# Nanobody swaps against ribosomal protein S18-alanine N-acetyltransferase

Target, ribosomal protein S18-alanine N-acetyltransferase from Actinomycetota: MRKKHLEQVLEIERRAYPNPWSRSVFESELSQGITRSYIVALDGRAVVGYCGALYVIDEAHVTNIAVDPDWQRMHIGTRLLSGMVRRAWTRQIQAVTLEVRVSNFKAQRLYQKFGFQPAGVRKGYYQENNEDALIMWAYDIDSSEYHERVQGIEAQAGIVIESGRRRRHLWG

Starting nanobody, numbered sequentially along the chain: DVQLQASGGGSVQAGGSLRLSCVASQNIFSTSASGWYRQVPGSQRERVALIYGDNTKYAGSVEGRFTISRDNAKNSIYLQMNNLKPEDSAVYYCRAMLERSYWGQGTQVTVSS

Computed backbone of the complex, before any changes:
Amino acid sequence: MRKKHLEQVLEIERRAYPNPWSRSVFESELSQGITRSYIVALDGRAVVGYCGALYVIDEAHVTNIAVDPDWQRMHIGTRLLSGMVRRAWTRQIQAVTLEVRVSNFKAQRLYQKFGFQPAGVRKGYYQENNEDALIMWAYDIDSSEYHERVQGIEAQAGIVIESGRRRRHLWG
Amino acid sequence: DVQLQASGGGSVQAGGSLRLSCVASQNIFSTSASGWYRQVPGSQRERVALIYGDNTKYAGSVEGRFTISRDNAKNSIYLQMNNLKPEDSAVYYCRAMLERSYWGQGTQVTVSS
Repeated sequence: MRKKHLEQVLEIERRAYPNPWSRSVFESELSQGITRSYIVALDGRAVVGYCGALYVIDEAHVTNIAVDPDWQRMHIGTRLLSGMVRRAWTRQIQAVTLEVRVSNFKAQRLYQKFGFQPAGVRKGYYQENNEDALIMWAYDIDSSEYHERVQGIEAQAGIVIESGRRRRHLWG
Repeated sequence: DVQLQASGGGSVQAGGSLRLSCVASQNIFSTSASGWYRQVPGSQRERVALIYGDNTKYAGSVEGRFTISRDNAKNSIYLQMNNLKPEDSAVYYCRAMLERSYWGQGTQVTVSS
């Protein structure tokens, strides 16, 4: 993700979240590239999704993951998670965590496919409807078993991993 | 706030055994993944053992020698360390993984040849 993507990212953010991040929050996150990583999913020049993480020692904490509502396909979410995990591997991250709405079964199923497991509940985490968050972790993302899991998911979804640029996605 | 207290470290000769304990101030180990990590001065903290649900995982260097276990009634996890080697000498930290990581203060293990 670069500053040139932010207009499209903000449009998705406003549609995807009831309390969207501002442009200044995203700019602050992008300026902290040592402890932050933000990627976009592209269809040609169009941003169709994005995700980001905070790195803390050996952990990645997912801050955002969103797909354009007009592009709500599992392959975009799968591409974003696969990309985030591959970025985490280059940083020698060993575990990934996120919060997800307890009502968001589709996202939870995607995370479970990527080896995330429930670890607890944060009551009233989502302020607009007082909804609980499910805390999920993938604990062993640097193992050979997890590498094989991700490769299998990518193959099943028809995701092609190439070095360098690809027209459908850009690494942040 | 959750607090973890590690204990059971000490000095032992190579081939010896130690048992580390980690006690939580709250019932955290029944629902969260937890584990043991170790750090030698000047190195990064390395993962030794994890327990989550009915699963256990170990670093290759300790597999077959170390056993992680959990006692939910005592709010505790343990690391049984057998056939200790000089390269096992480190500060050992317990960890619990819930909304964030909680860390114990560490306990020193020293293995002499």

All structures and outcomes here were computed, and no affinity was measured.

## The CDR2 and CDR3 loops

The starting binder, which served as the reference, was altered by Y52R. Its predicted grip loosened. Binder Tyr52 had rested against target Gln117 and Tyr139. Arginine kept both contacts and added hydrogen bonds to Gln117 and the Pro118 backbone, so the contacts did not explain the loss.

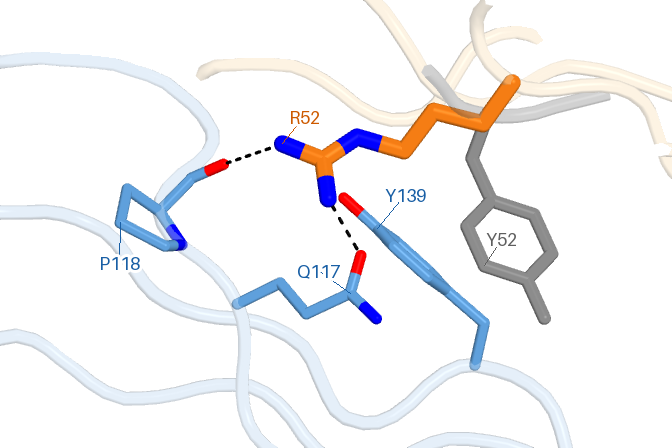
Y52R beside target Gln117, Pro118 and Tyr139, with the old side chain gray, the new one orange and target residues blue. Each close-up shows one of several predicted models, with close polar atoms joined by dashes; the text goes by what most predictions agree on, which may be fewer bonds.

A quick pass on S101M suggested much weaker predicted binding. Binder Ser101 had hydrogen-bonded to target Glu59, and the variant could not be placed reliably. Methionine has no hydroxyl to donate that bond and may also have been too bulky.

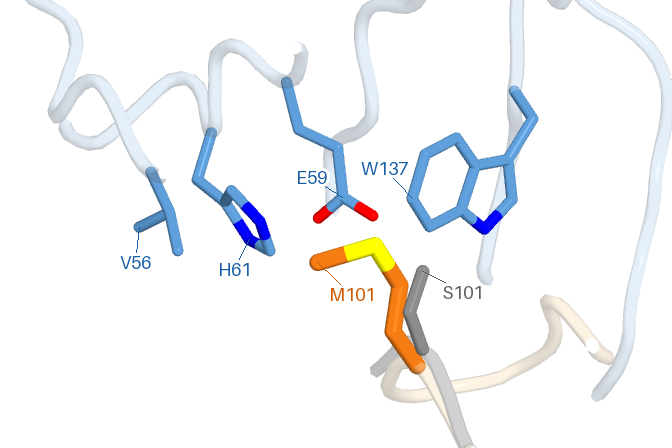
S101M laid onto the reference pose, near target Glu59, His61 and Trp137.

The computed verdict on M97L was reduced binding. Leucine met target Trp137 and Tyr139 as binder Met97 had, and binder Glu99 gained a backbone hydrogen bond to target Arg122. The contacts left the drop unexplained, though a shorter, branched side chain may have fitted the two rings less well.

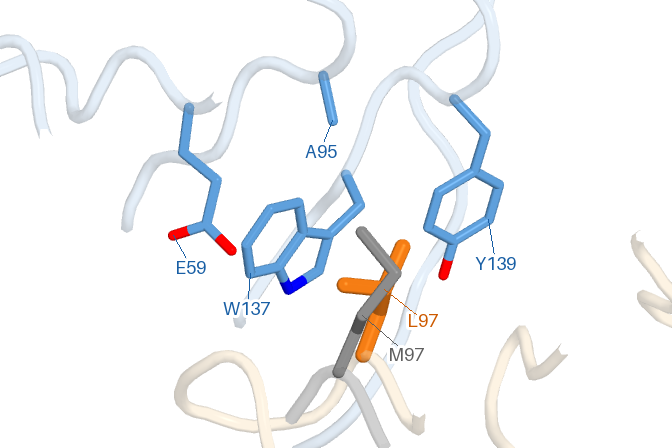
M97L beside target Trp137 and Tyr139.

## CDR1 and the neighboring loops

When S32E/Y52H/L98E was applied, predicted binding went down sharply. No dependable pose emerged. In the reference, binder Ser32 grazed target Ala119, Tyr52 lay against target Gln117 and Tyr139, and the Leu98 backbone hydrogen-bonded to target Trp137. Two new acids near uncharged partners could have been costly, but no single swap could be blamed.

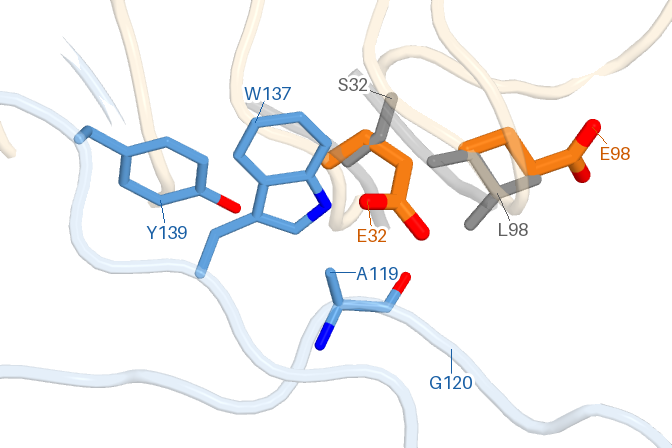
L98E and S32E laid onto the reference pose, near target Ala119, Trp137 and Tyr139.

The binder was altered by T31D, and its modelled grip weakened. Binder Thr31 had only brushed target Ala119, and the variant's placement was uncertain. So light a contact explained little, although alanine offers nothing to balance a negative charge.

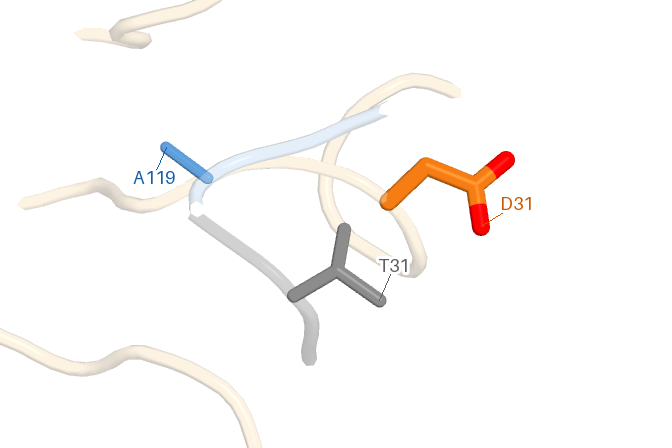
T31D beside target Ala119.

A pass on Y52I/R95E/S101K predicted a large loss of binding. The model settled on no clear pose. The swaps removed the binder's ring beside target Tyr139, reversed the charge that had paired with target Asp58 and Glu59, and replaced the hydroxyl bonded to Glu59. Any of these could have contributed.

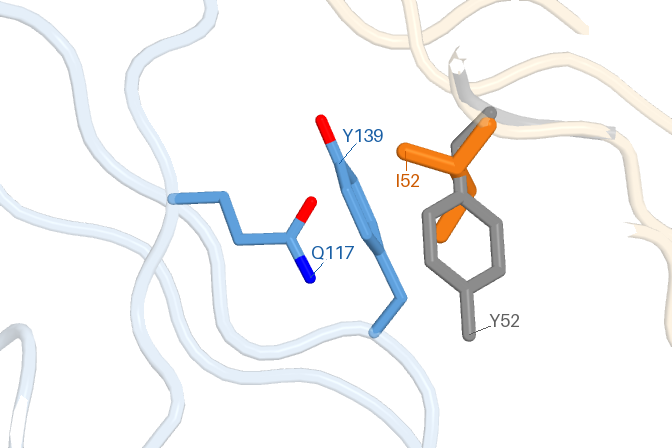
Y52I laid onto the reference pose, near target Gln117 and Tyr139.

The computed verdict on S32G/R95M/L98I was greatly reduced binding. The pose was again unreliable. Uncharged methionine could not reproduce the salt bridges from binder Arg95 to target Asp58 and Glu59. That was a plausible cause, but the binder had also changed beside target Ala119 and Trp137.

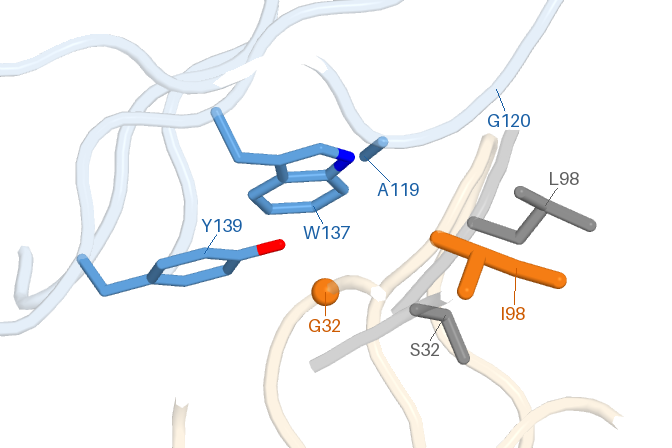
L98I and S32G near target Ala119, Trp137 and Tyr139.

## CDR3 and its charged and aromatic partners

With E99V applied, predicted binding went down. Binder Glu99 had leaned against target Arg122 without forming a salt bridge, and the valine variant had no well-defined pose. A negative charge near that arginine probably mattered even so.

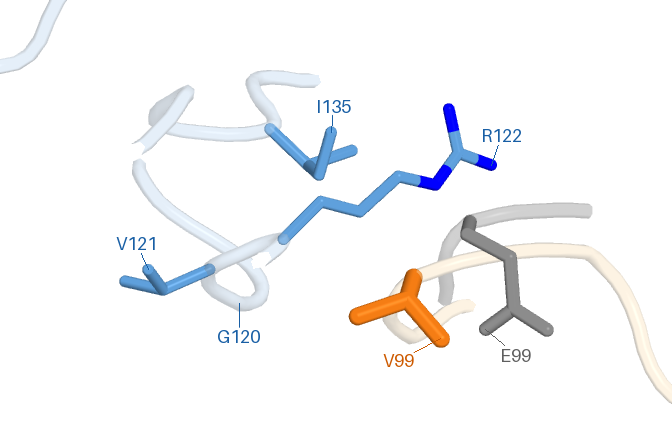
E99V near target Arg122 and Ile135.

The binder was altered by L50I/L98F/S101R. Its predicted hold loosened greatly, and no trustworthy pose remained. Binder Leu50 had skimmed target Tyr139, and Leu98 had bonded to target Trp137 through its backbone. Arginine at binder position 101 might have complemented target Glu59 in charge, but it is far longer than serine. The three effects could not be separated.

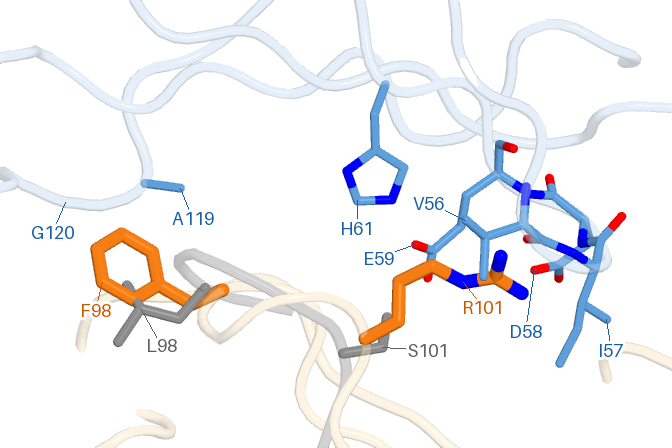
L98F and S101R laid onto the reference pose, near target Asp58, Glu59, His61 and Ala119.

A pass on T31W/K57R/L98I pointed to weaker predicted binding. Tryptophan added bulk beside target Ala119, arginine kept the charge with which binder Lys57 had paired with target Asp140, and isoleucine put a branch next to the backbone bonded to target Trp137. With the pose uncertain, the cause stayed open.

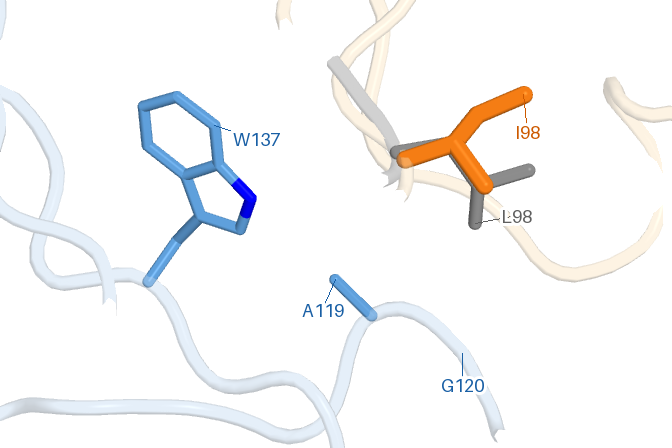
L98I near target Ala119, Gly120 and Trp137.

The computed verdict on S101H was much poorer binding. The variant could not be positioned with confidence. Histidine can donate a hydrogen bond, as binder Ser101 did to target Glu59. Together with the methionine result, this suggested that the site needed a small side chain and that polarity alone was not enough.

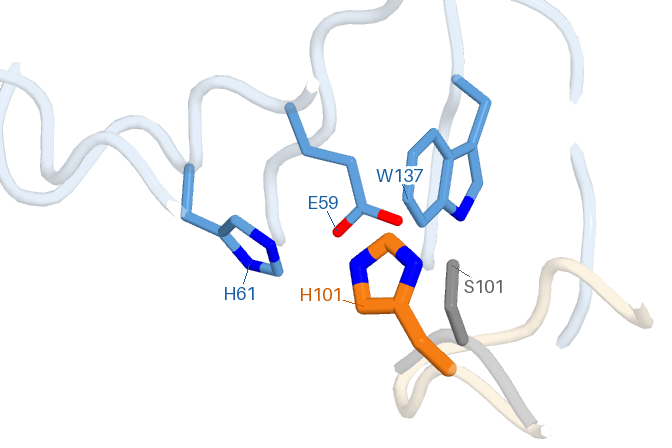
S101H laid onto the reference pose, near target Glu59, His61 and Trp137.

When L50F/R95V/L98Y was applied, predicted binding fell steeply. No firm pose was found. Rings replaced the binder leucines near target Tyr139 and Trp137, while valine removed the charge facing target Asp58 and Glu59. Crowding and lost salt bridges were both possible causes.

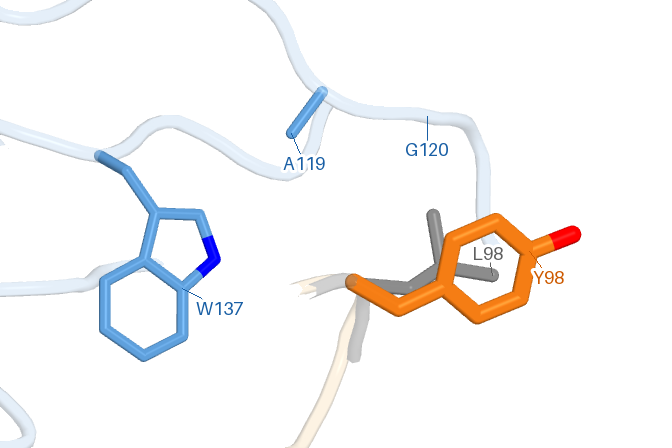
L98Y laid onto the reference pose, near target Ala119, Gly120 and Trp137.

The binder was altered by L98I/E99A/S101W. Its modelled grip became far weaker, and its placement was unresolved. Besides changing the residue bonded to target Trp137, this trial removed the acid near target Arg122 and put a large ring by target Glu59. The last two changes resembled earlier unfavorable single swaps.

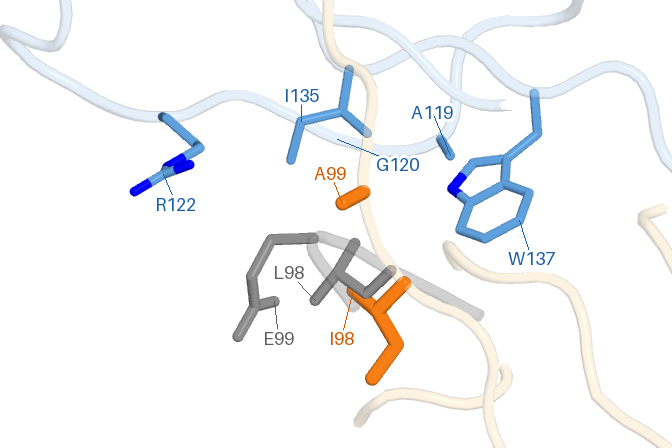
E99A and L98I laid onto the reference pose, near target Arg122, Ile135 and Trp137.

A quick pass on R95E predicted a severe loss of binding. The model gave no reliable pose. Glutamate could not replace the salt bridges from binder Arg95 to target Asp58 and Glu59, and it would likely repel both acids. This swap alone was therefore enough for a large loss like that of the earlier triple containing it.

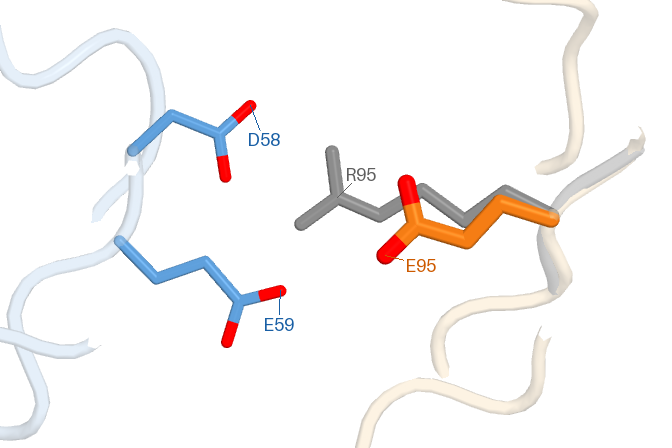
R95E laid onto the reference pose, near target Asp58 and Glu59.

The computed verdict on M97F was improved binding, and this variant became the reference. Like methionine and leucine, phenylalanine contacted target Trp137 and Tyr139, but its broad, flat ring probably matched them better. In the binder's framework, Gln44 gained a hydrogen bond to the backbone of target Gln92, and the Arg45 backbone gained one to target Gln94. Binder Arg47 shifted its packing from Gln94 to target Asp140.

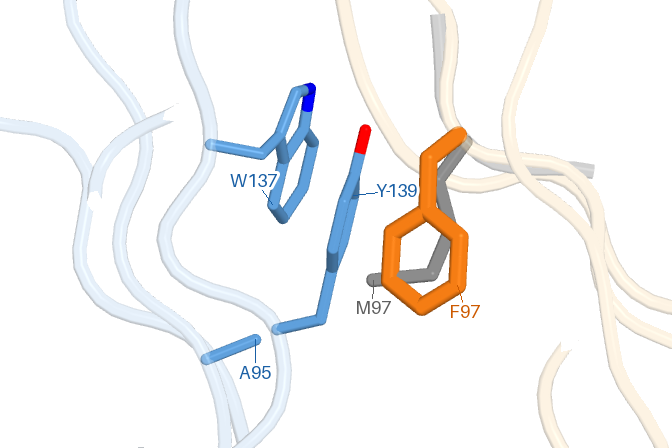
M97F beside target Ala95, Trp137 and Tyr139.

## Loop contacts from target Gln117 to Tyr139

When I28V/A33G/E99D was applied to the Phe97 reference, predicted binding went up greatly. This became the new reference. Binder position 28 made no steady contact before or after. Binder Ala33 had nestled against target Tyr139, whereas Gly33 formed a backbone hydrogen bond to it, perhaps because losing the methyl allowed a closer approach. The shorter acid, binder Asp99, formed the salt bridge with target Arg122 that glutamate had not.

Nearby, binder Thr31 gained a hydrogen bond to the backbone of target Ala119, and binder Ser32 settled against that alanine. The new framework bonds from Gln44 and Arg45 disappeared, and Arg47 packed against target Gln94 again instead of Asp140. None of the three swaps was tested alone, so the credit belonged to the set.

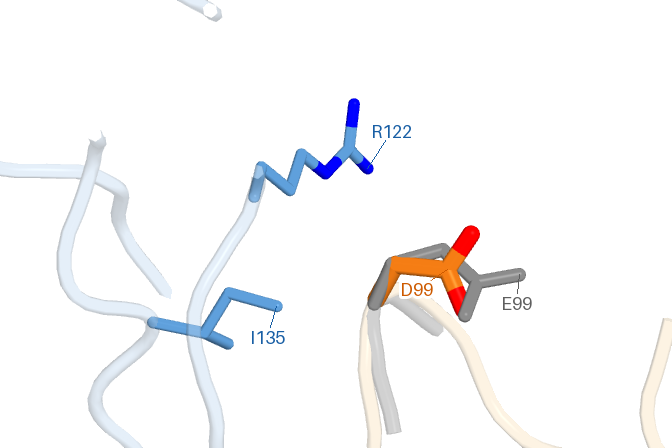
E99D beside target Arg122 and Ile135.

That reference was altered by G53L, and its predicted grip loosened. Binder Gly53 had grazed target Gln117, while leucine found no lasting partner. Binder Leu50 gained contact with target Tyr139, and Arg47 moved its packing from target Gln94 to Asp140. The hydrogen bonds from binder Thr31 to target Ala119 and from binder Tyr52 to target Asp140 were lost. The added bulk may have nudged the loops out of position.

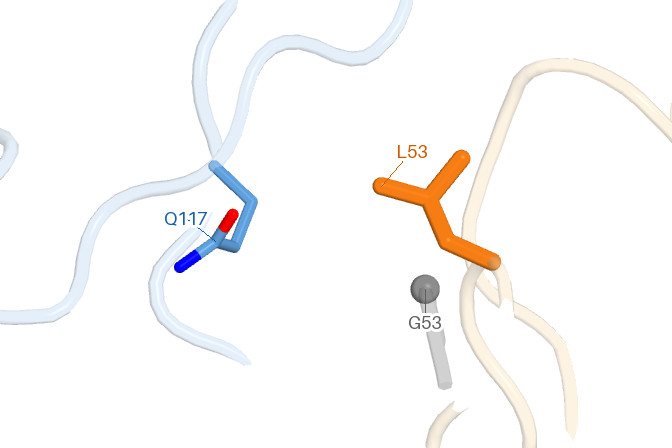
G53L beside target Gln117.

## The whole interface

The best design carried I28V/A33G/M97F/E99D, with a confidently modelled interface and far better predicted binding than the start.

Its sequence: DVQLQASGGGSVQAGGSLRLSCVASQNVFSTSGSGWYRQVPGSQRERVALIYGDNTKYAGSVEGRFTISRDNAKNSIYLQMNNLKPEDSAVYYCRAFLDRSYWGQGTQVTVSS

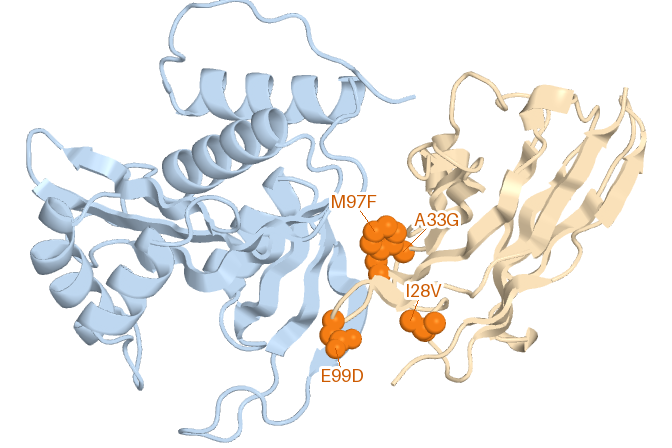
The final complex, with the target pale blue, the binder pale orange and the side chains that differ from the start as orange spheres.

The predictions favored an aromatic ring at binder position 97 against target Trp137 and Tyr139, and tyrosine over arginine at position 52 beside target Gln117, Tyr139 and Asp140. Around these, the best design made hydrogen bonds involving backbone atoms, from binder Thr31, Gly33 and Leu98 to target Ala119, Tyr139 and Trp137, respectively. Glycine at 33 and aspartate at 99 were favored as part of one combined change.

The predictions also favored matched charges and a compact donor: binder Arg95 facing target Asp58 and Glu59, an acid at 99 facing target Arg122, and serine at 101 bonding to Glu59. In the final model, binder Arg47 paired with target Asp142, and binder Lys57 with target Asp140 and Glu145. Both joined binder Leu50 and Ala59 around target Trp171, though no single swap tested those four positions.

On these predictions, the binder changes to avoid were loss or reversal of the positive charge at 95, larger side chains at 101, valine at 99, aspartate at 31, and leucine at 53 or 97.